Interviewer: What is the starting design, and how does it sit on its target?

Designer: It is a nanobody against a bacterial DUF559 domain-containing protein, and the model cannot place it with confidence. Every structure and outcome here is a computed prediction, plausible but unchecked by experiment.

Interviewer: The target sequence is: MVGELGFIPEYRFDEKRRWRFDFANPELRIAIEIEGGVWTHGRHTRAIGYRNDIEKYNSATIAGWRVLRFLPEELSTTRPLMMINQLIQQL

The starting binder is: QVQLVESGGGLVQAGGSLRLSCAASGRTISRYLVGWFRQAPGKEREFVAAISASGGRTYYADSVKGRFTISRDNAKNTVYLQMNSLKPEDTAVYYCAALDISSRSRTAELILYWGQGTQVTVSS

The predicted pose of the binder on its target:
């Protein structure tokens, strides 16, 4: 696996819509998203933004992406690593 | 790998403001999602805010929404936390962390690079 990077930050998976994942392994089609919608929407949430998020994740699913979502506070725990590796092992 | 140093902490009256800096060396900060965490005496370390590598996405704990703003200046290799309307409950040691996710031979590694922390004390 020399020279192959695993997860790429800020990976753009749709050039036309400019959608990005926080991290993605495009070879495995695994994406990691830090879930900000529930409590980072303290700023004004617009219906267009919400609809764009739905379309983004549906498009990712249709394109064969496996997306894991984590809360930011989970990033300092062992849970995200455990779940990412569990998903990788199923491939 | 990347080394992180926090600065900008200090003593401030309730209602005041402080700006924390997280300066990176060894590696450019531009590759990392960067977060701020805090730990008050006798409590668990808790999430405060995070910013994506590009700066296009930000995340905030409910307790700081509307008062704190995270930003990055990749040219200065630095991430900032602007803290406004400070409350005594915000008193803590603040840590920045850079998140790296990699994989080798079908095994992921999630690595957090932590700074040493900066004390913020908010008096009533």
């Amino acid at each position: 696996m020399v020279g192959e990077l695993g997860f790429i930050p800020e990976y753009r998976f749709d050039e036309k819509r400019r959608w990005r994942f926080d991290f993605a392994n495009p070879e495995l089609r695994i994406a990691i998203e830090i879930e900000g919608g529930v409590w980072t929407h303290g700023r004004h949430t617009r219906a267009i933004g919400y609809r764009n998020d739905i379309e983004k994740y549906n498009s990712a699913t249709i394109a064969g992406w496996r997306v894991l979502r984590f809360l930011p506070e989970e990033l300092s725990t062992t849970r995200p690593l455990m779940m990412i590796n569990q998903l990788i092992q199923q491939l | 790998q990347v080394q992180l140093v926090e600065s900008g902490g200090g003593l401030v009256q309730a209602g005041g403001s402080l700006r924390l800096s997280c300066a990176a060396s060894g590696r450019t900060i531009s590759r990392y999602l960067v977060g701020w965490f805090r730990q008050a005496p006798g409590k668990e370390r808790e999430f405060v805010a995070a910013i994506s590598a590009s700066g296009g996405r930000t995340y905030y704990a409910d307790s700081v929404k509307g008062r704190f703003t995270i930003s990055r200046d990749n040219a200065k290799n630095t991430v900032y936390l602007q803290m406004n309307s400070l409350k005594p409950e915000d008193t803590a040691v603040y840590y920045c962390a850079a998140l790296d996710i990699s994989s080798r031979s079908r095994t992921a590694e999630l690595i957090l690079y932590w700074g040493q922390g900066t004390q913020v004390t908010v008096s009533s």

Numbering runs sequentially along each chain, without an antibody scheme. The first round makes S103Y in CDR3, where the serine has no reliable contacts to report. What happens?

Designer: The predicted effect is large and positive, and this becomes the working design. The binder now has a defined pose, with Tyr103 against target Gly6, Phe7, Leu28 and Ile88. The ring probably anchors it by covering a nonpolar patch too broad for serine.

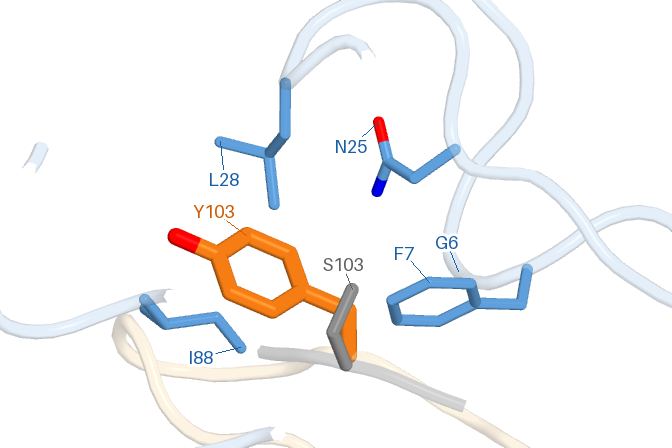
S103Y beside target Gly6, Phe7, Leu28 and Ile88, with the old side chain gray, the new one orange and target residues blue. Throughout, dashed lines are the polar contacts of just the one model drawn; the text goes by what most predictions agree on, which may be fewer bonds.

Interviewer: Y103K/L112F changes that tyrosine and another CDR3 residue, a leucine resting on target Ser76.

Designer: Predicted binding is much weaker, and the pose becomes uncertain. A charged lysine seems ill suited to the nonpolar patch, though Phe112 may contribute.

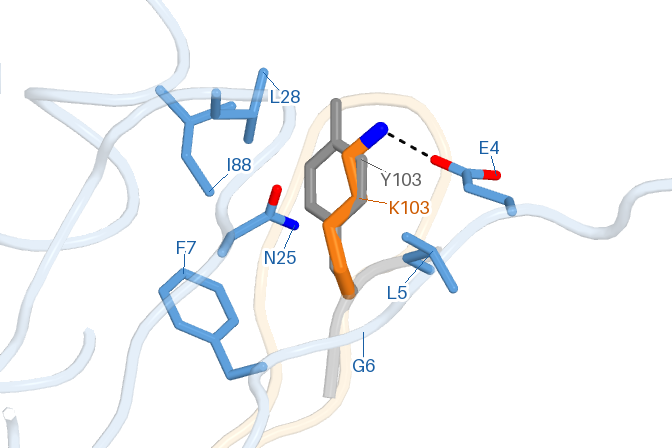
Y103K near target Gly6, Phe7, Leu28 and Ile88.

Interviewer: What about R57I in CDR2? The arginine forms a salt bridge with target Glu33 and lies against Trp39, close to the like-charged Lys56.

Designer: It ranks lower. Ile57 finds no lasting contact. Binder Ala53 gains a backbone hydrogen bond to target Glu10, but that apparently cannot make up for the lost charge pair and packing.

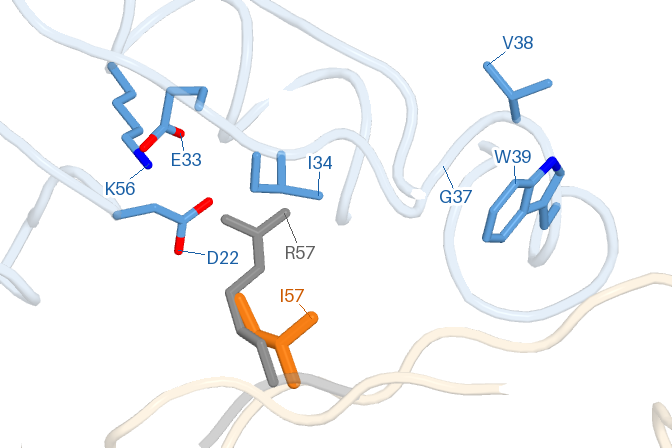
R57I near target Glu33, Trp39 and Lys56.

Interviewer: In L33Y/A53G, the CDR1 leucine sits on target Phe23 and Ile34, while the CDR2 alanine grazes Glu10.

Designer: The calculation disfavors the pair. Tyr33 keeps only Ile34, and Gly53 bonds to Glu10 through its backbone. The pose shifts, making some new contacts but breaking the hydrogen bonds from binder Ser54 to target Glu10 and binder Thr58 to target Val38. The tyrosine may be too bulky, or the glycine may loosen the loop.

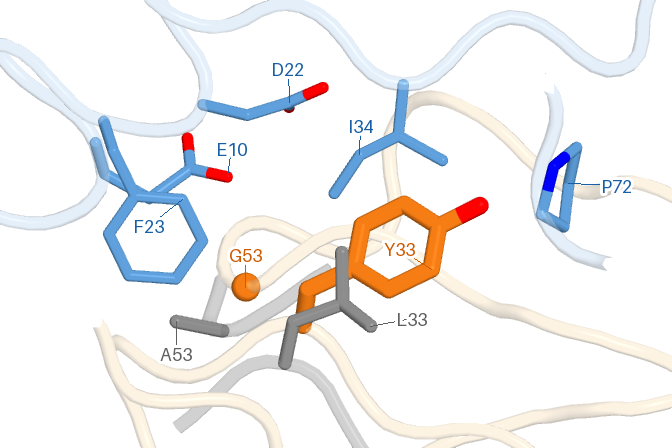
L33Y/A53G near target Glu10, Phe23 and Ile34.

Interviewer: L33I/R106G changes the same leucine and a CDR3 arginine that only brushes target Ile88.

Designer: This is expected to be a weaker binder. Ile33 keeps both partners and adds target Asp22, and Gly106 remains marginal. However, CDR2 loses contacts with target Gly37, Val38 and Trp39, so the cost may lie away from the edited residues.

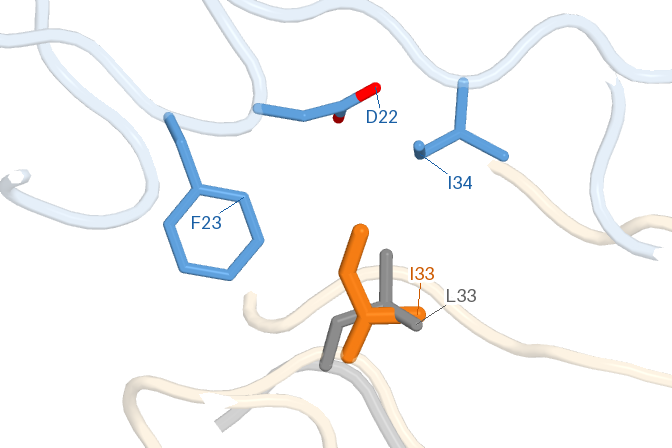
L33I near target Asp22, Phe23 and Ile34.

Interviewer: And L33V/S52T? Along with Leu33, it replaces a CDR2 serine at the fringe of target Glu10.

Designer: It ranks far lower, with no dependable pose. Both new side chains branch close to the backbone, which might disturb the fit, but neither can be singled out.

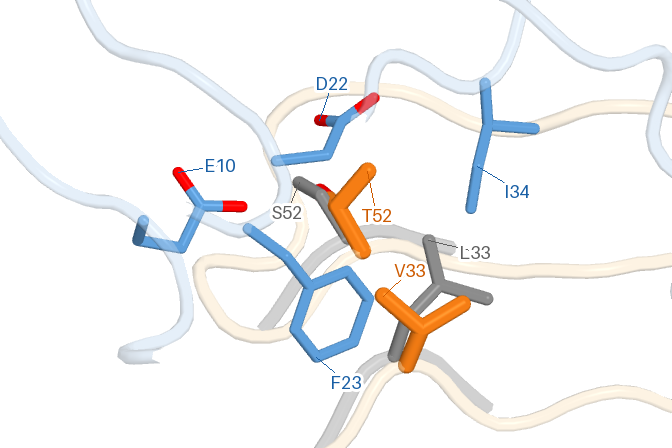
L33V/S52T near target Glu10, Phe23 and Ile34.

Interviewer: R57K/L99Y changes the salt-bridging arginine and a CDR3 leucine touching target Phe23 and Leu75.

Designer: Predicted binding is about the same, so the working design stays. Lys57 pairs with target Asp22 and lies against Gly37 and Trp39, while Tyr99 keeps only Leu75. Compared with isoleucine, this suggests that a long, positive side chain suits position 57, though the two edits could offset each other.

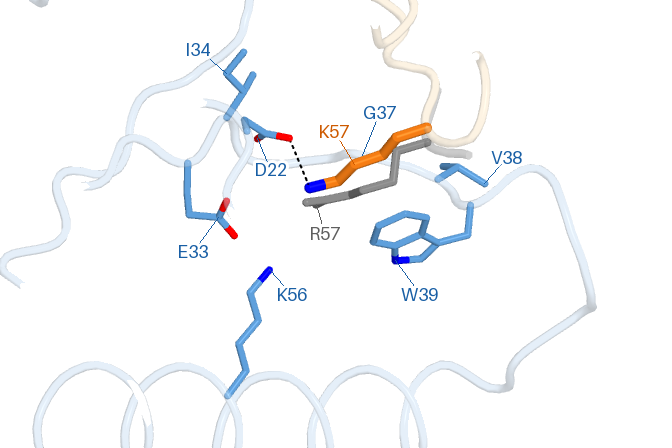
R57K near target Asp22, Glu33, Gly37 and Trp39.

Interviewer: L33P/Y103R alters the leucine on target Phe23 and Ile34, and the tyrosine on the patch around Phe7.

Designer: The calculation strongly disfavors it and cannot settle on a pose. Proline may distort the backbone, and arginine, like lysine, puts a charge on a nonpolar surface. Either could be responsible.

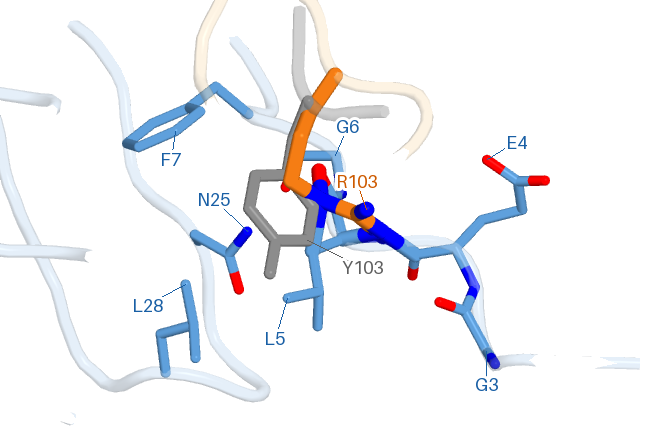
Y103R near target Gly6, Phe7 and Leu28.

Interviewer: Now Y59K/A108L. In CDR2, Tyr59 hydrogen-bonds to target Asp22 and covers Ile34 through Gly37, plus Pro72. In CDR3, the Ala108 backbone bonds to target Asn85.

Designer: The predicted effect is negative. Lys59 forms a salt bridge with Asp22, and Leu108 reaches target Phe7, Leu81, Ile84 and Asn85. Yet the pose moves, costing the bond to target Val38 and framework contacts with target Glu73 and Ser76. The local gains seem to come at the expense of the wider fit.

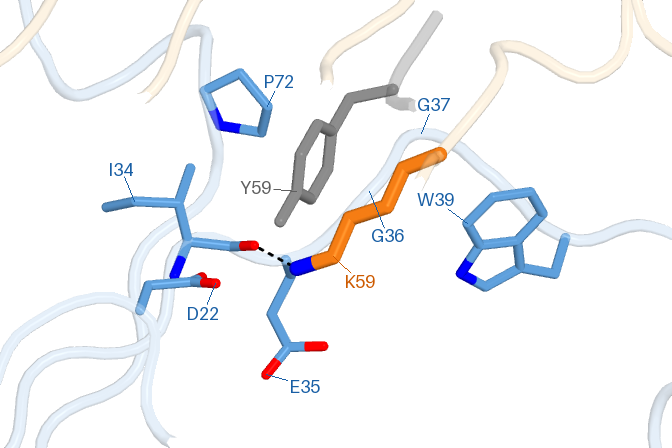
Y59K near target Asp22, Ile34, Gly36 and Pro72.

Interviewer: What does R57Q do to the arginine's hold on target Glu33 and Trp39?

Designer: Predicted binding is weaker. Gln57 has no stable partner, and its neighbors lose target Val38 and Gly37. Polarity alone appears insufficient here without the positive charge.

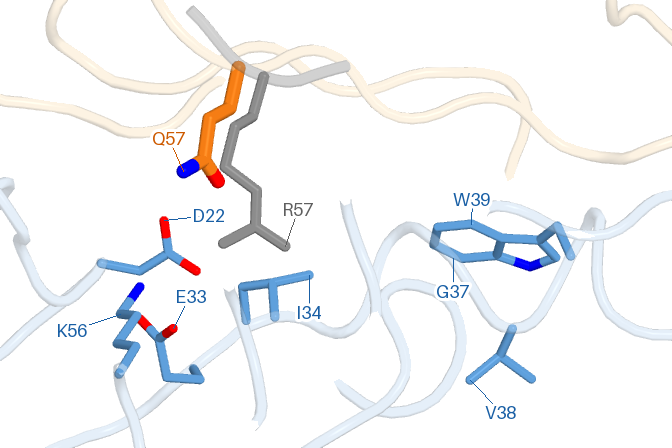
R57Q near target Glu33, Gly37, Val38 and Trp39.

Interviewer: In S54R/I101T, the CDR2 serine hydrogen-bonds to target Glu10, and the CDR3 isoleucine nestles against Phe7, Phe23 and Ile32.

Designer: This is expected to be a much weaker binder, and its placement is unresolved. Arginine may not fit where serine does, and threonine offers less nonpolar surface to that hydrophobic cluster.

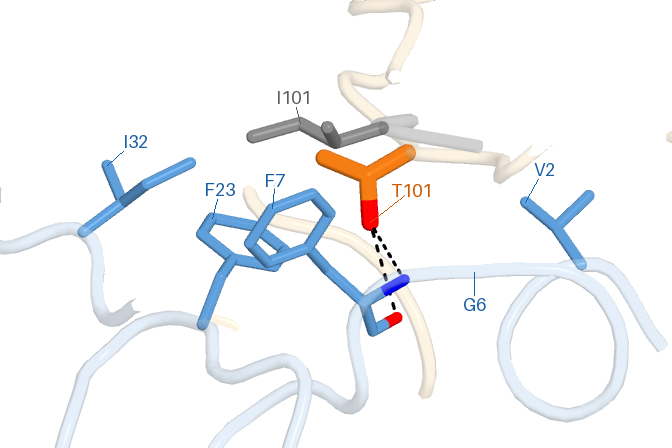
I101T near target Phe7, Phe23 and Ile32.

Interviewer: A53W/S54A changes both the alanine that skims target Glu10 and the serine bonded to it.

Designer: The pair ranks lower. Trp53 spreads over target Pro9, Glu10, Asp22 and Phe23, and both new residues bond to Glu10 through their backbones. But the serine hydroxyl is gone and binder Leu33 loses Phe23, which may outweigh the added packing.

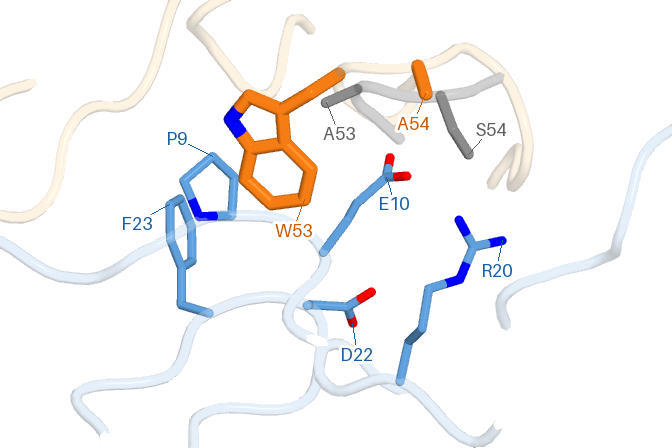
A53W/S54A near target Pro9, Glu10, Asp22 and Phe23.

Interviewer: Then G56S/E109Y. The CDR2 glycine lightly touches target Arg20 and Val38 through Thr40, and the CDR3 glutamate just reaches Leu81.

Designer: The calculation favors it, and both edits enter the working design. Ser56 hydrogen-bonds to target Glu10 and Arg20, rests on Trp39 and makes backbone bonds with Thr40. Tyr109 still hardly meets Leu81. The contacts point to the serine, although the edits are not tested separately.

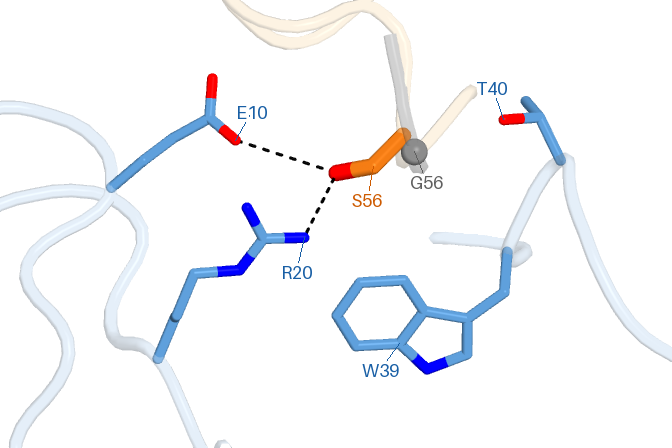
G56S near target Glu10, Arg20, Trp39 and Thr40.

Interviewer: S56L/I101W replaces that serine and the isoleucine on target Phe7, Phe23 and Ile32.

Designer: Predicted binding is weaker. Trp101 keeps those partners and adds target Pro80, Leu81 and Ile84. Leu56 retains Trp39 and a backbone bond to Thr40, but has no hydroxyl for Glu10 and Arg20. That loss may explain the result, or the tryptophan may crowd its site.

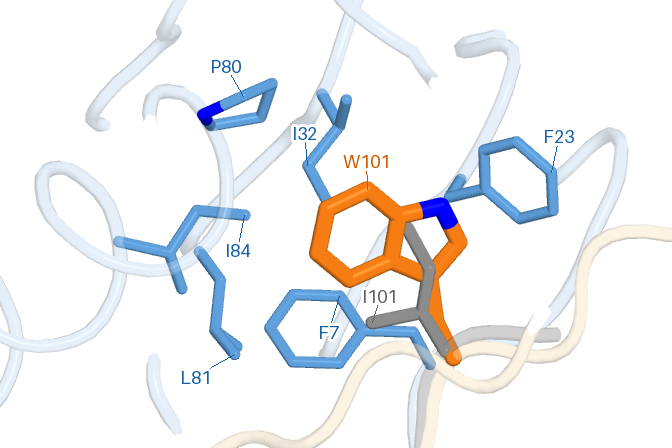
I101W near target Phe7, Phe23, Ile32, Pro80, Leu81 and Ile84.

Interviewer: What about Y59F/L110W? The tyrosine bonds to target Asp22 and lies along the Ile34 to Gly37 stretch, while the CDR3 leucine touches Leu81.

Designer: It ranks higher, and the working design takes both edits. Phe59 gives up the hydrogen bond but keeps the ring packing. Trp110 fits against target Ile32, Leu75, Pro80, Leu81 and Ile84, and bonds to the Leu75 backbone. Filling this hydrophobic hollow is a plausible cause, though binder Arg57 also gains a bond to the target Ile34 backbone and is no longer close to target Lys56.

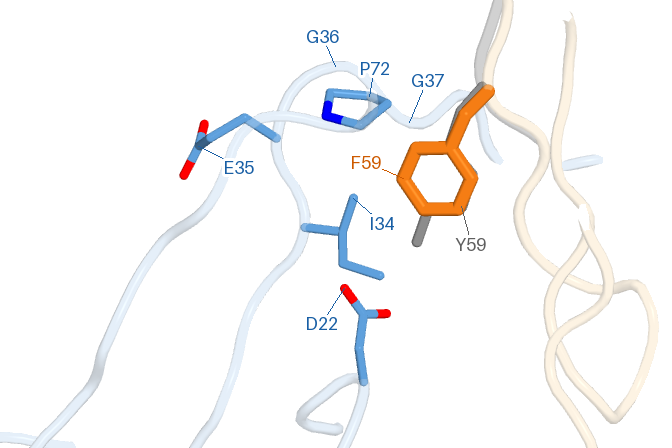
Y59F near target Asp22, Ile34, Gly36, Gly37 and Pro72.

Interviewer: Consider I101T/L112M. Ile101 sits in its hydrophobic cluster with a backbone bond to target Phe7, and Leu112 lies on target Ser76.

Designer: The predicted effect is negative. Met112 keeps Ser76. Thr101 bonds to the Phe7 backbone, but its only remaining packing is on Phe23. As with the earlier threonine variant, reduced nonpolar contact is a likely cost.

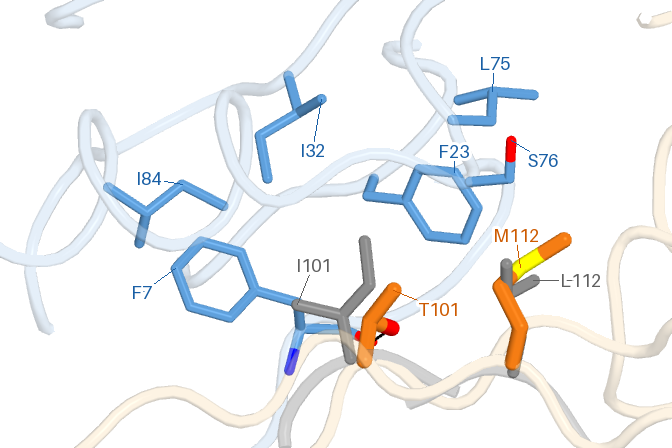
I101T/L112M near target Phe7, Phe23, Ile32 and Ser76.

Interviewer: S52P/F59Y changes the serine bordering target Glu10 and returns a hydroxyl to the ring covering Ile34 through Gly37.

Designer: This is expected to be a weaker binder. Pro52 makes only glancing contact, and Tyr59 bonds to the Ile34 backbone but leaves Gly37. Binder residues 54 to 56 lose backbone bonds to target Glu10 and Thr40, and packing on Trp39, perhaps because proline reshapes the loop.

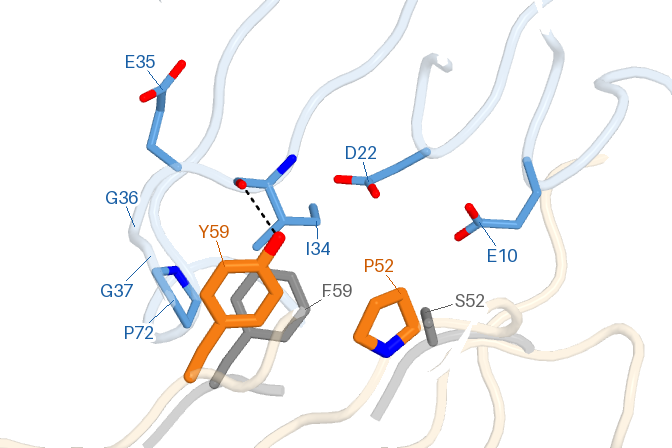
S52P/F59Y near target Glu10, Ile34, Gly37 and Pro72.

Interviewer: G55N/F59V swaps out that ring, along with a CDR2 glycine whose backbone bonds to target Thr40.

Designer: The calculation disfavors it. Val59 reaches only target Gly36 and Pro72, Asn55 makes no persistent contact, and binder Ser56 loses Trp39 and a bond to Thr40. Both the smaller side chain at 59 and a disturbed loop could matter.

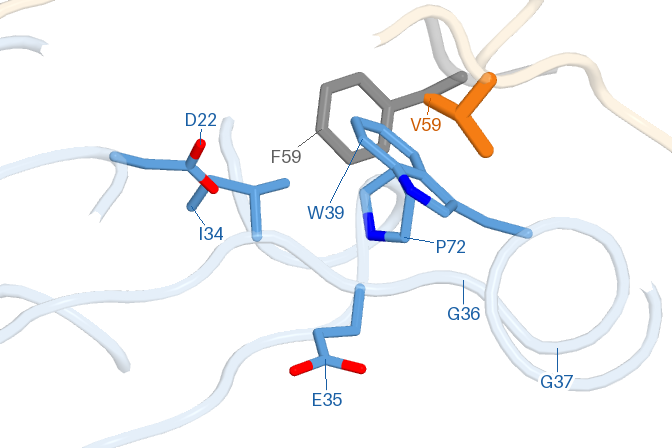
F59V near target Ile34, Gly36, Gly37 and Pro72.

Interviewer: And G55L alone, at the glycine bonded to target Thr40?

Designer: It ranks lower. Leu55 holds on to nothing, and binder Ser56 loses its packing on target Trp39 and its backbone bonds with Thr40. Together with the asparagine result, this suggests the loop needs a backbone shape that glycine adopts most easily.

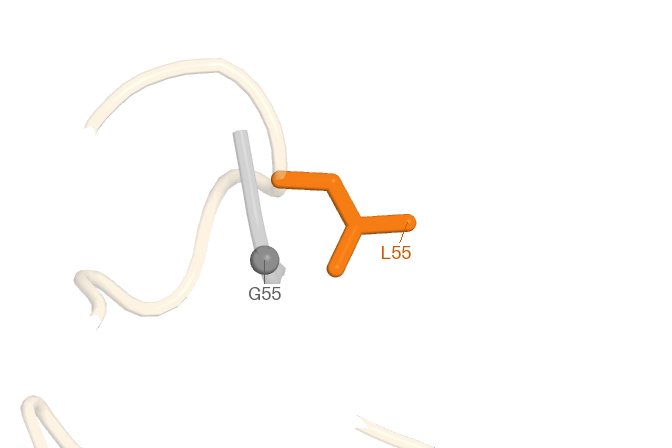
G55L, with no target residue close enough to be drawn.

Interviewer: Which design comes out best overall?

Designer: The one carrying G56S/Y59F/S103Y/E109Y/L110W. It ranks far higher than the start and has a confident predicted interface. Its sequence is: QVQLVESGGGLVQAGGSLRLSCAASGRTISRYLVGWFRQAPGKEREFVAAISASGSRTFYADSVKGRFTISRDNAKNTVYLQMNSLKPEDTAVYYCAALDISYRSRTAYWILYWGQGTQVTVSS

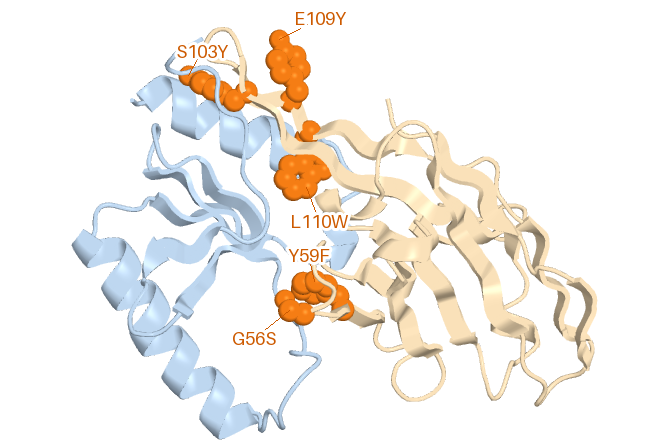
The final complex, with the target pale blue, the binder pale orange and side chains that differ from the start as orange spheres.

Interviewer: So what does this target want from a binder?

Designer: The predictions favor a hydrophobic CDR3: tyrosine at 103 on target Leu28 and Ile88, isoleucine at 101 among target Phe7, Phe23 and Ile32, and tryptophan at 110 between target Leu75 and Ile84. Binder Leu33 and Leu99 add packing on target Phe23.

In CDR2 they favor small residues that hydrogen-bond, with Ser54, Gly55 and Ser56 engaging target Glu10 and Thr40, and the Thr58 backbone pairing with target Val38. Position 57 prefers a long, positive side chain near target Asp22 and Glu33, and 59 a flat ring over target Ile34 through Gly37.

They argue against a neutral residue at 57 or replacing Gly55. Less certainly, since those edits come in pairs, they also discourage a charge at 103, threonine at 101, replacing Leu33 or Ser52, and extra bulk that costs existing contacts.